# Side-chain swaps in a minibinder against an archaeal MalT-like TPR protein

The target, an archaeal MalT-like TPR region domain-containing protein: MPDDEKMSLNEFHKKMAIKTNGGVWSVLDKDAPSEEELGQALEMAHTSLYHWRQIGKPINIARGEYMISRVYSHMGKGDDALFYAERTLKLTEEAEDKADFDMGFAYEVLAKAYVAKGDKRNCKKYKEMAQKIIDTLGEEDKKIAQGELDKVKC

The starting design, a minibinder of 76 residues: MSREERLEKIFRRVRLKLRFAINVDDDDDDDDDDDDDDAYFALVGFFAQEAKKNDLDMSPREIQRLARRYLALLRR

This is the structural model for those sequences.
Amino acid sequence: MPDDEKMSLNEFHKKMAIKTNGGVWSVLDKDAPSEEELGQALEMAHTSLYHWRQIGKPINIARGEYMISRVYSHMGKGDDALFYAERTLKLTEEAEDKADFDMGFAYEVLAKAYVAKGDKRNCKKYKEMAQKIIDTLGEEDKKIAQGELDKVKC
Amino acid sequence: MSREERLEKIFRRVRLKLRFAINVDDDDDDDDDDDDDDAYFALVGFFAQEAKKNDLDMSPREIQRLARRYLALLRR
């Protein structure tokens, strides 16, 4: 029997959230995504968050807000990036189900937003806070999280 | 970069993206296939994206086999 005939609404929301999250990663991993590609990533990031809000745990919602902030930072829109980065931090702090890396990403995206705003002092502050979390991670996760943090050029 | 170095890089990036994307509390003990389906769905997509980015010519069957292998490792 086709799996799509038995898919629950909750399963559909989860698969769409995962698929659109992957789409954002695909765009942001490019060396120089075009303005059109960033617009598509923004649409996908909001779509991913919409679906997480239907079925999600607090940490899923925080990770959705994180991705929106990343896109705005890549677009150079510092006020929007900061808005979603602050929401990411608050939600991540409150989430009881967060993973060991989540606070690190929350601080990293705040620092990235402050790059887009031209605020070097806050960028350095939050980059340092992210580094402290990343230093506690297991070796495989540390390598990847450090790679993302190293992209933050205050 | 050698093929093995490219695959190792892909594996590391897929692992983190999967952890970021997967809701661990969505485990259905009555039917393990549902949890495997969600993880498999994500892995196929992530591996396809990473293979293209790293200039690896992988068929859909090869990507699916890689996704199944990685899923088996996660269940250990």
């Amino acid at each position: 029997m086709p799996d799509d005939e038995k898919m629950s609404l909750n399963e559909f929301h989860k698969k769409m959230a995962i698929k659109t999250n992957g789409g954002v990663w695909s765009v942001l991993d490019k060396d120089a995504p075009s303005e059109e590609e960033l617009g598509q990533a923004l649409e996908m990031a909001h779509t991913s968050l919409y679906h997480w809000r239907q079925i999600g745990k607090p940490i899923n919602i925080a990770r959705g807000e994180y991705m929106i902030s990343r896109v705005y930072s890549h677009m150079g829109k510092g006020d929007d990036a900061l808005f979603y980065a602050e929401r990411t931090l608050k939600l991540t702090e409150e989430a009881e189900d967060k993973a060991d890396f989540d606070m690190g990403f929350a601080y990293e995206v705040l620092a990235k937003a402050y790059v887009a705003k031209g605020d070097k002092r806050n960028c350095k502050k939050y980059k340092e806070m992210a580094q402290k979390i990343i230093d506690t991670l297991g070796e495989e996760d540390k390598k990847i999280a450090q790679g993302e943090l190293d992209k933050v050029k205050c | 970069m050698s093929r093995e170095e490219r695959l190792e890089k892909i594996f590391r990036r897929v692992r983190l993206k999967l952890r970021f994307a997967i809701n661990v509390d969505d485990d259905d003990d009555d039917d393990d296939d549902d949890d495997d389906d969600d993880a498999y769905f994500a892995l196929v997509g992530f591996f396809a994206q990473e293979a293209k980015k790293n200039d690896l010519d992988m068929s859909p069957r090869e990507i699916q086999r890689l996704a199944r292998r990685y899923l088996a490792l996660l269940r250990r």

The site was largely helical. Target W25, Y66, M67, F101, F105 and I144 offered aromatic and aliphatic surface, while D29, D100, E140 and D141 supplied negative charge. Another part of the target presented I18 among the lysines K14, K15 and K19.

The binder met this site with two helices joined by an aspartate-rich loop. Its first helix placed L16 and F20 against hydrophobic residues and paired basic side chains with the target's acids. Its second lay along the target from K14 to D29.

All structures and binding effects described here were computed, not measured. Each candidate was made from the working design, the best up to that point, and compared with it.

## R12Y and F20W

The predicted consequence of this pair for complex formation was a large loss. In the binder's first helix, R12 had rested on target I144, and F20 had nestled among target R63, Y66, M67, F101 and F105. The candidate could not be placed reliably. Tryptophan may have been too bulky for that pocket, but its effect was not separated from the tyrosine's.

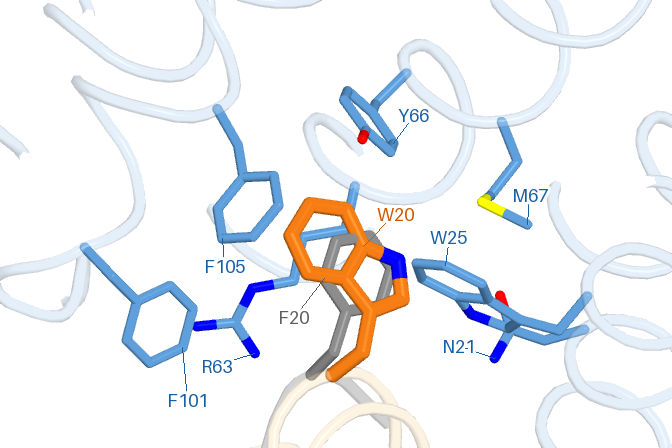
Binder F20W among target W25, R63, Y66 and F101, with the old side chain in gray, the new one in orange and target residues in blue. Here and below, any dashes link polar atoms that lie close in one sampled model; the description keeps to bonds found in a majority of the models.

## D25R

The computed binding call for this loop swap was essentially no change. Binder D25 had formed a salt bridge with target K57, whereas arginine only grazed target D97. The bridge therefore seemed dispensable, and the starting design was retained.

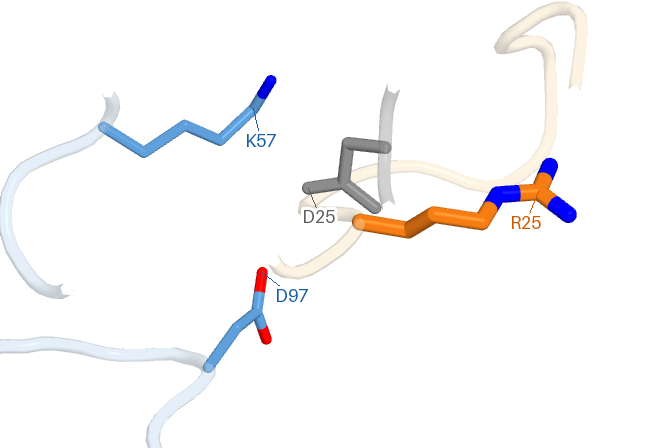
Binder D25R with target K57 and D97.

## F20I

This swap was predicted to reduce binding sharply. Binder F20 had filled the largely aromatic pocket beside target R63, and with isoleucine no dependable binding mode emerged. Hydrophobicity alone was apparently insufficient: a short, branched side chain probably could not match the reach and flat face of the ring.

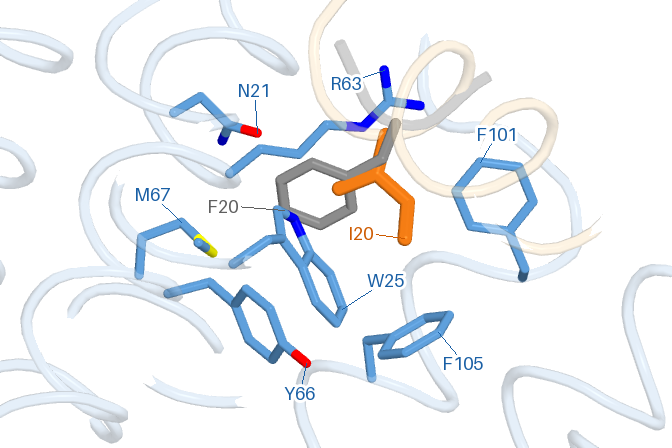
Binder F20I with target R63, Y66, M67, F101 and F105.

## R19N and D37Y

In the model, these swaps greatly weakened the interface. Binder R19 had bridged target D100 and D141 while lying against F101; binder D37, in the second helix, had no lasting partner. The new arrangement was uncertain. Short, neutral asparagine cannot form salt bridges, which made R19N the likelier cause.

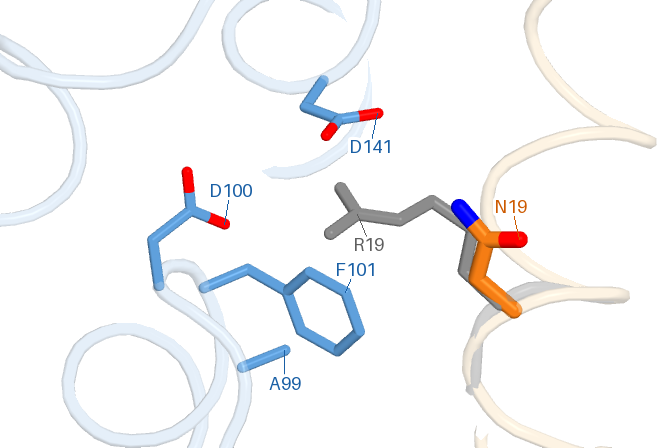
Binder R19N with target D100, F101 and D141.

## E50N and K53E

For complex formation, these second-helix swaps meant a predicted loss. Binder E50 had sat near the like-charged target D29, while binder K53 had touched that aspartate and hydrogen-bonded to its backbone. No trustworthy structure resulted, but removing one acid while installing another plausibly just moved the repulsion, at the cost of the lysine's contacts.

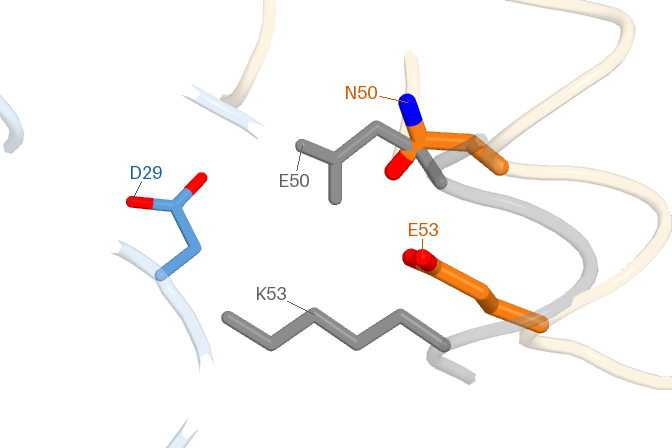
Binder K53E and E50N with target D29.

## R12Y and R19N

The binding prediction for this combination was a large loss. It removed the binder arginines that had met target I144 and the target's D100 and D141, and left the candidate without a settled position. Both swaps had appeared in earlier losses, but neither was tried alone, so their shares remained unknown.

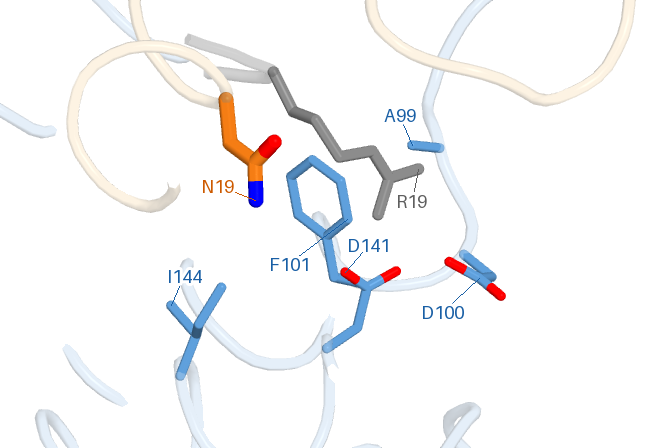
Binder R19N with target D100, F101, D141 and I144.

## R12I

Isoleucine at binder position 12 was predicted to enhance binding. It kept the arginine's contact with target I144 and also lay against E140. Elsewhere, binder R13 reached target I144, and binder N23 gained a hydrogen bond to target R63. A compact hydrophobic group probably suited I144 and the methylenes of E140 better than a long, flexible one. This candidate became the working design.

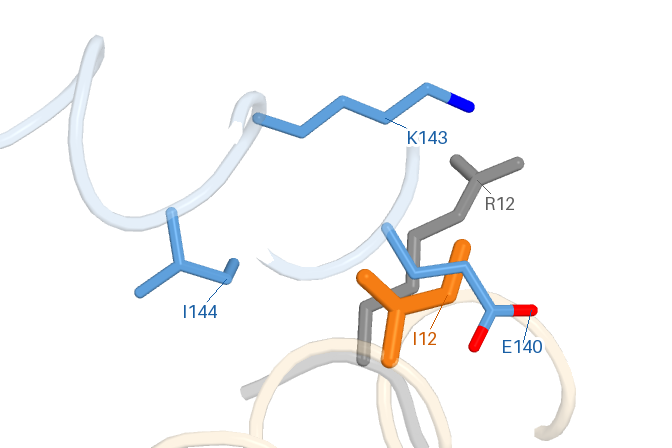
Binder R12I with target E140, K143 and I144.

## K17W and F41W

The modelled interface was much weaker with these two tryptophans. Binder K17, in the first helix, had leaned on target W25 and paired with D29. Binder F41, in the second, had covered target K15, I18 and K19. Their replacements could not be located with confidence, leaving lost charge and excess bulk as possible explanations.

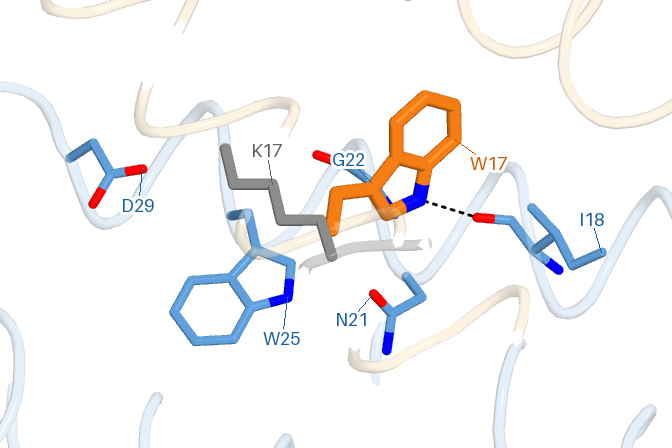
Binder K17W with target I18, W25 and D29.

## A42K and E50K

The expected effect on complex formation was a large loss. Binder A42 had just brushed target I18, and binder E50 had been near target D29. Reversing the latter charge looked favorable on paper, yet no reliable complex emerged. A lysine crowded against the target's I18 and neighboring lysines may have outweighed any benefit.

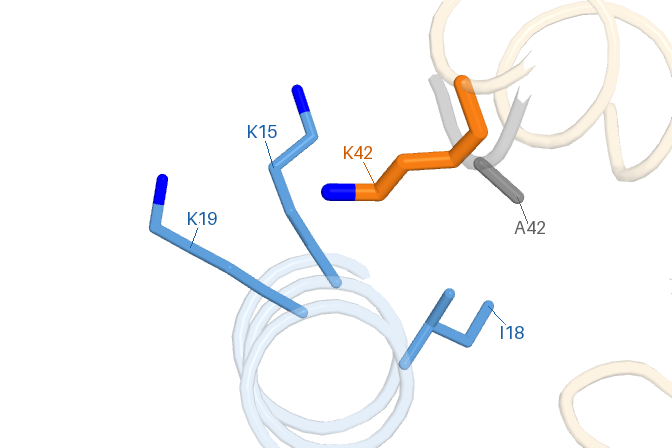
Binder A42K with target K15, I18 and K19.

## F41Q and A42W

The computed call for these adjacent swaps was a steep fall in binding. Binder F41 had spanned target K15, I18 and K19, but glutamine held no steady contact. Binder W42 pressed on target I18, which alanine had scarcely reached, while binder I12 and R13 lost target I144, and R13 lost its bridge to target D29. Moving the aromatic group along the helix apparently failed to replace F41 and disturbed the other helix's seating.

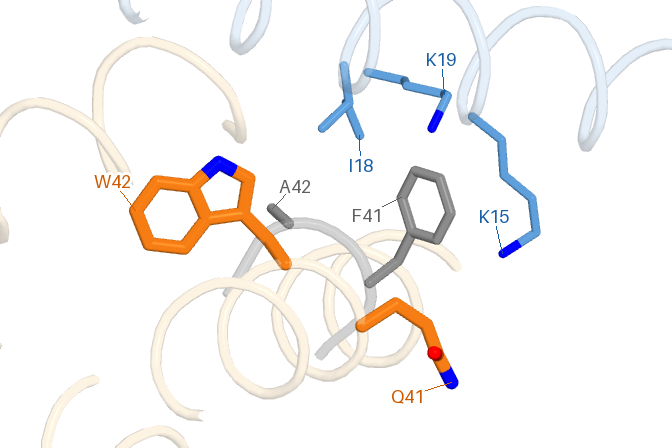
Binder F41Q and A42W with target K15, I18 and K19.

## R13K and I22L

These first-helix swaps were predicted to improve binding. Binder K13 preserved the arginine's bridge to target D29 and contact with I144, and added packing against target W25. Binder L22 met target I18, as isoleucine had. Target D29 gained a bridge from binder K53 and lost one from binder K17, while binder Q49 eased away from target S26. The fit around W25 may have helped, although neither swap was isolated. Both joined the working design.

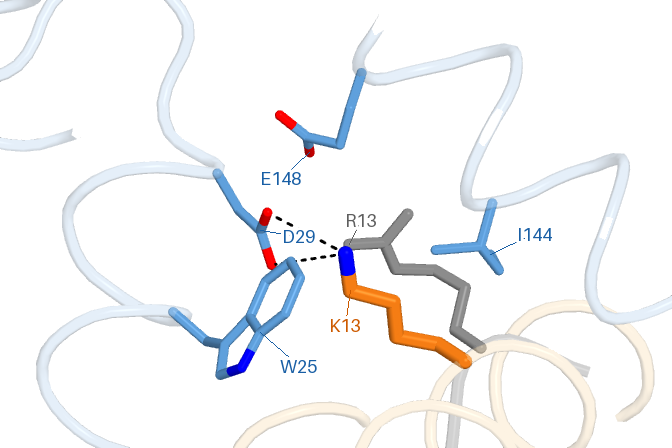
Binder R13K with target W25, D29, I144 and E148.

## K17F and F41W

According to the model, this pair severely weakened the interface. Binder K17 had still rested on target W25, and binder F41 on target K15, I18 and K19; the candidate's own contacts were unresolved. Both aromatic replacements of K17 had come with F41W, so intolerance at position 17 was not established.

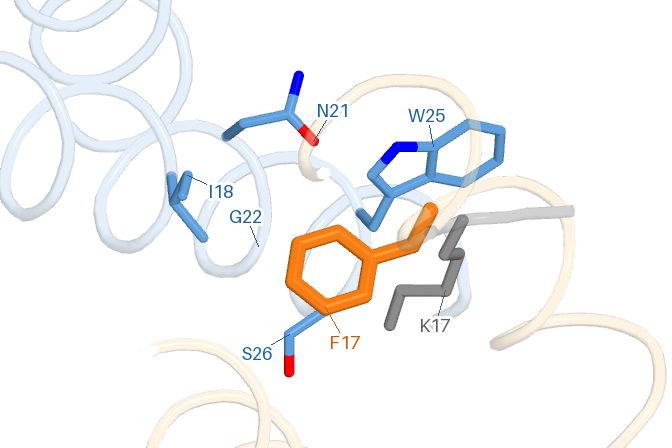
Binder K17F with target G22, W25 and S26.

## F41W and K53N

Complex formation was predicted to suffer greatly from these swaps. Binder W41 only skimmed target K15, giving up phenylalanine's broad contact. Binder N53 lost the lysine's bridge to target D29 and hardly reached S26. Every candidate containing W41 had fared badly, suggesting that the larger ring fitted poorly, though the lost bridge could also have mattered here.

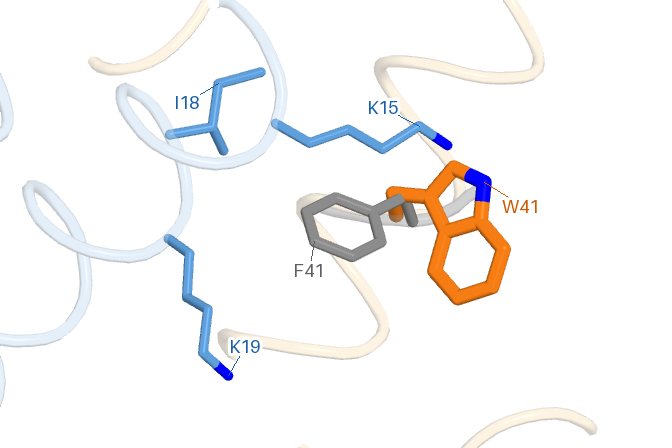
Binder F41W with target K15, I18 and K19.

## Q49G

The predicted verdict on this swap was a large loss of binding. Binder Q49 had made only glancing contact with target G22, G23 and S26, and glycine kept just the touch on S26. Binder K13 and K53 lost their bridges to target D29, and binder I12 left target E140, although other contacts formed. The light local contacts did not explain so large an effect; glycine may have destabilized the second helix.

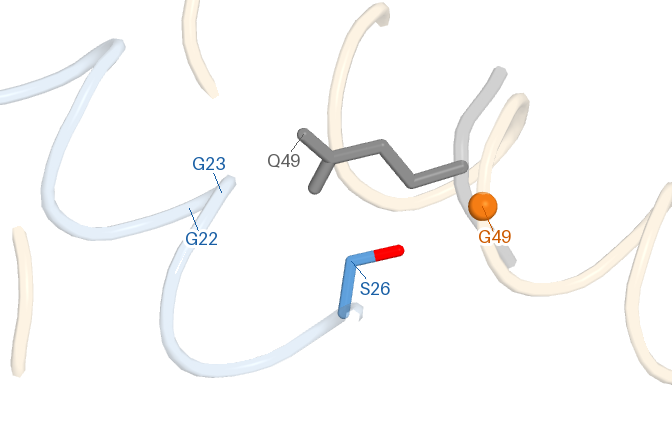
Binder Q49G with target G22, G23 and S26.

## I12E and N23D

Introducing these two acids was predicted to reduce binding drastically. Binder I12 had lain against target E140 and I144, and binder N23, in the loop, had hydrogen-bonded to target R63. No convincing placement was found. Glutamate beside target E140 was plausibly repelled, and any attraction between the new aspartate and target R63 evidently did not compensate.

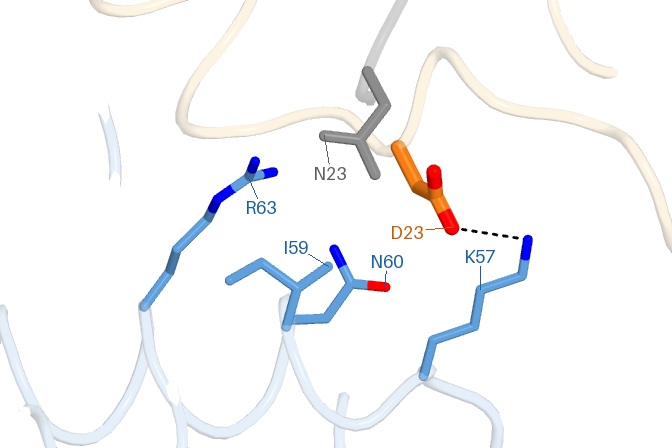
Binder N23D with target K57, N60 and R63.

## I12L and D38E

The model gave a far weaker interface for these conservative swaps. Binder L12 still met target E140 and I144. Binder E38, in the second helix, kept the aspartate's bridge to target K14 and also touched K15. Binder R19 lost a backbone hydrogen bond to target R63, and binder F41 lost target I18, but new salt bridges appeared elsewhere. The contacts did not readily account for the size of the loss.

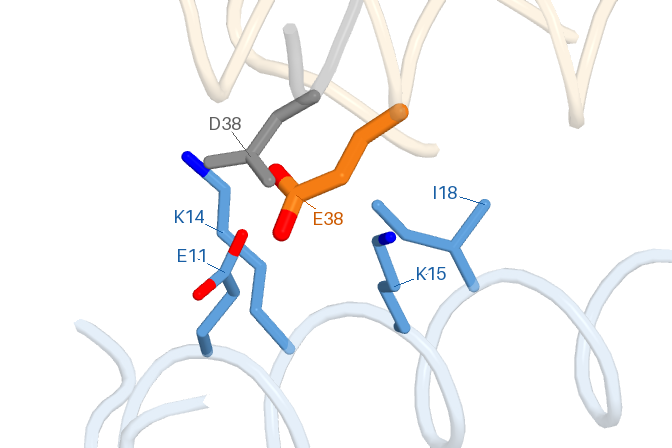
Binder D38E with target E11, K14 and K15.

## I12Q and R19F

The computed result for complex formation was a heavy loss. Glutamine put a polar group where binder I12 had met target E140 and I144, and phenylalanine removed the charge that had linked binder R19 to target D100 and D141. The bound geometry remained doubtful. As with asparagine, a neutral residue at position 19 probably served those acids poorly.

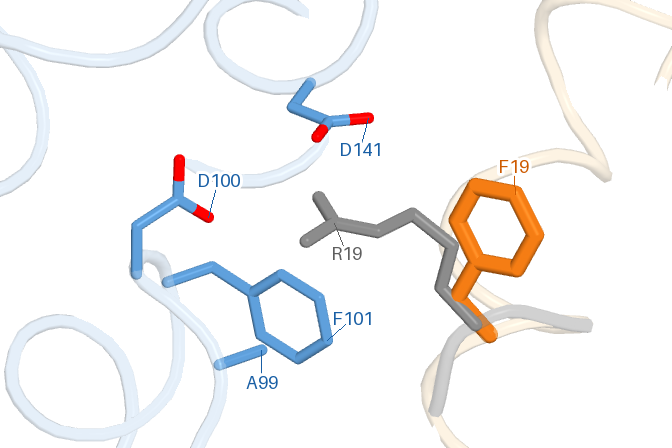
Binder R19F with target D100, F101 and D141.

## D25S and D26P

The binding call for these loop swaps was a predicted gain. Neither binder position had a persistent target contact in the working design or the candidate, so contacts offered no explanation. Proline may have restrained the loop, or removing two aspartates may have eased repulsion within it. Both swaps were carried forward.

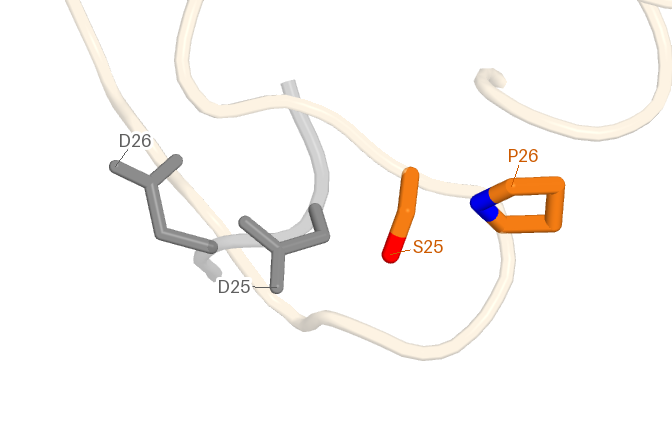
Binder D26P and D25S, with the old binder laid onto the new pose and no target residue near enough to be drawn.

## K13R and F20Q

This pair was predicted to reduce binding greatly. Restoring binder R13 kept the contacts with target D29 and I144 but gave up W25. Binder Q20 hydrogen-bonded to target N21 and W25 and touched F101 and F105, yet lacked phenylalanine's packing against target Y66 and M67. Binder I12 also lost target I144. The new hydrogen bonds probably did not repay the cost of burying an amide in place of a ring, though K13R may have contributed.

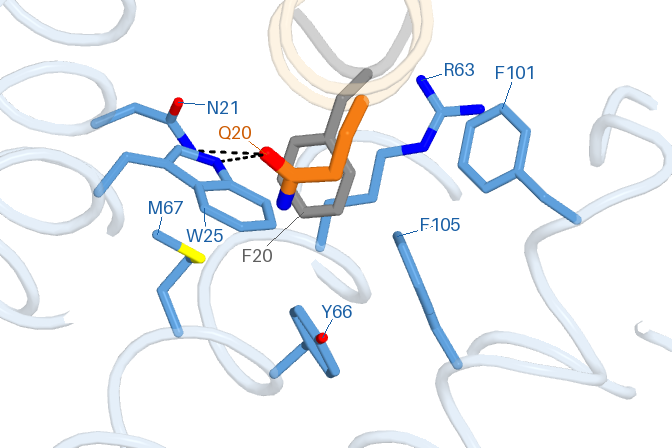
Binder F20Q with target N21, W25, R63, Y66 and M67.

## The design with R12I, R13K, I22L, D25S and D26P

The best design overall carried these five swaps. It was predicted to bind far better than the starting design, and its interface was modelled with confidence.

Its sequence: MSREERLEKIFIKVRLKLRFALNVSPDDDDDDDDDDDDAYFALVGFFAQEAKKNDLDMSPREIQRLARRYLALLRR

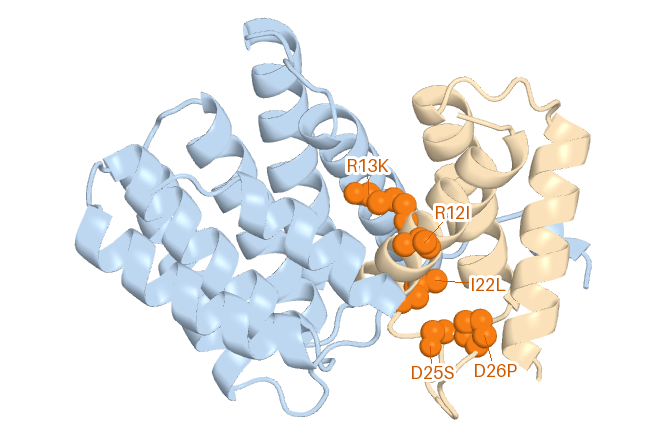
The whole final complex, with the target in pale blue, the binder in pale orange and side chains that differ from the start as orange spheres.

## What the target asked of a binder

The predictions favored a first helix combining closely fitted hydrophobic groups with positive charge. Binder F20 had the clearest support, occupying the pocket at target W25, R63, Y66 and M67, while the unvaried binder L16 covered target F101, F105 and I144. Isoleucine was preferred at binder position 12, and K13 and L22 were favored as a pair. Arginine at binder position 19 suited target D100 and D141, although it was only ever replaced alongside another residue.

On the binder's second helix, the predictions favored keeping F41 over target I18 and its neighboring lysines, a small residue at 42, glutamine over glycine at 49, and K53 near target D29. In the loop, serine and proline were preferred to the aspartates at 25 and 26, despite making no steady contact.

The clearest things to avoid were isoleucine in place of binder F20 and glycine at 49. Paired swaps also argued, less directly, against tryptophan at binder position 20 or 41, glutamine at either, a neutral residue at 19, and acids at 12 or 53 facing the target's own negative charges.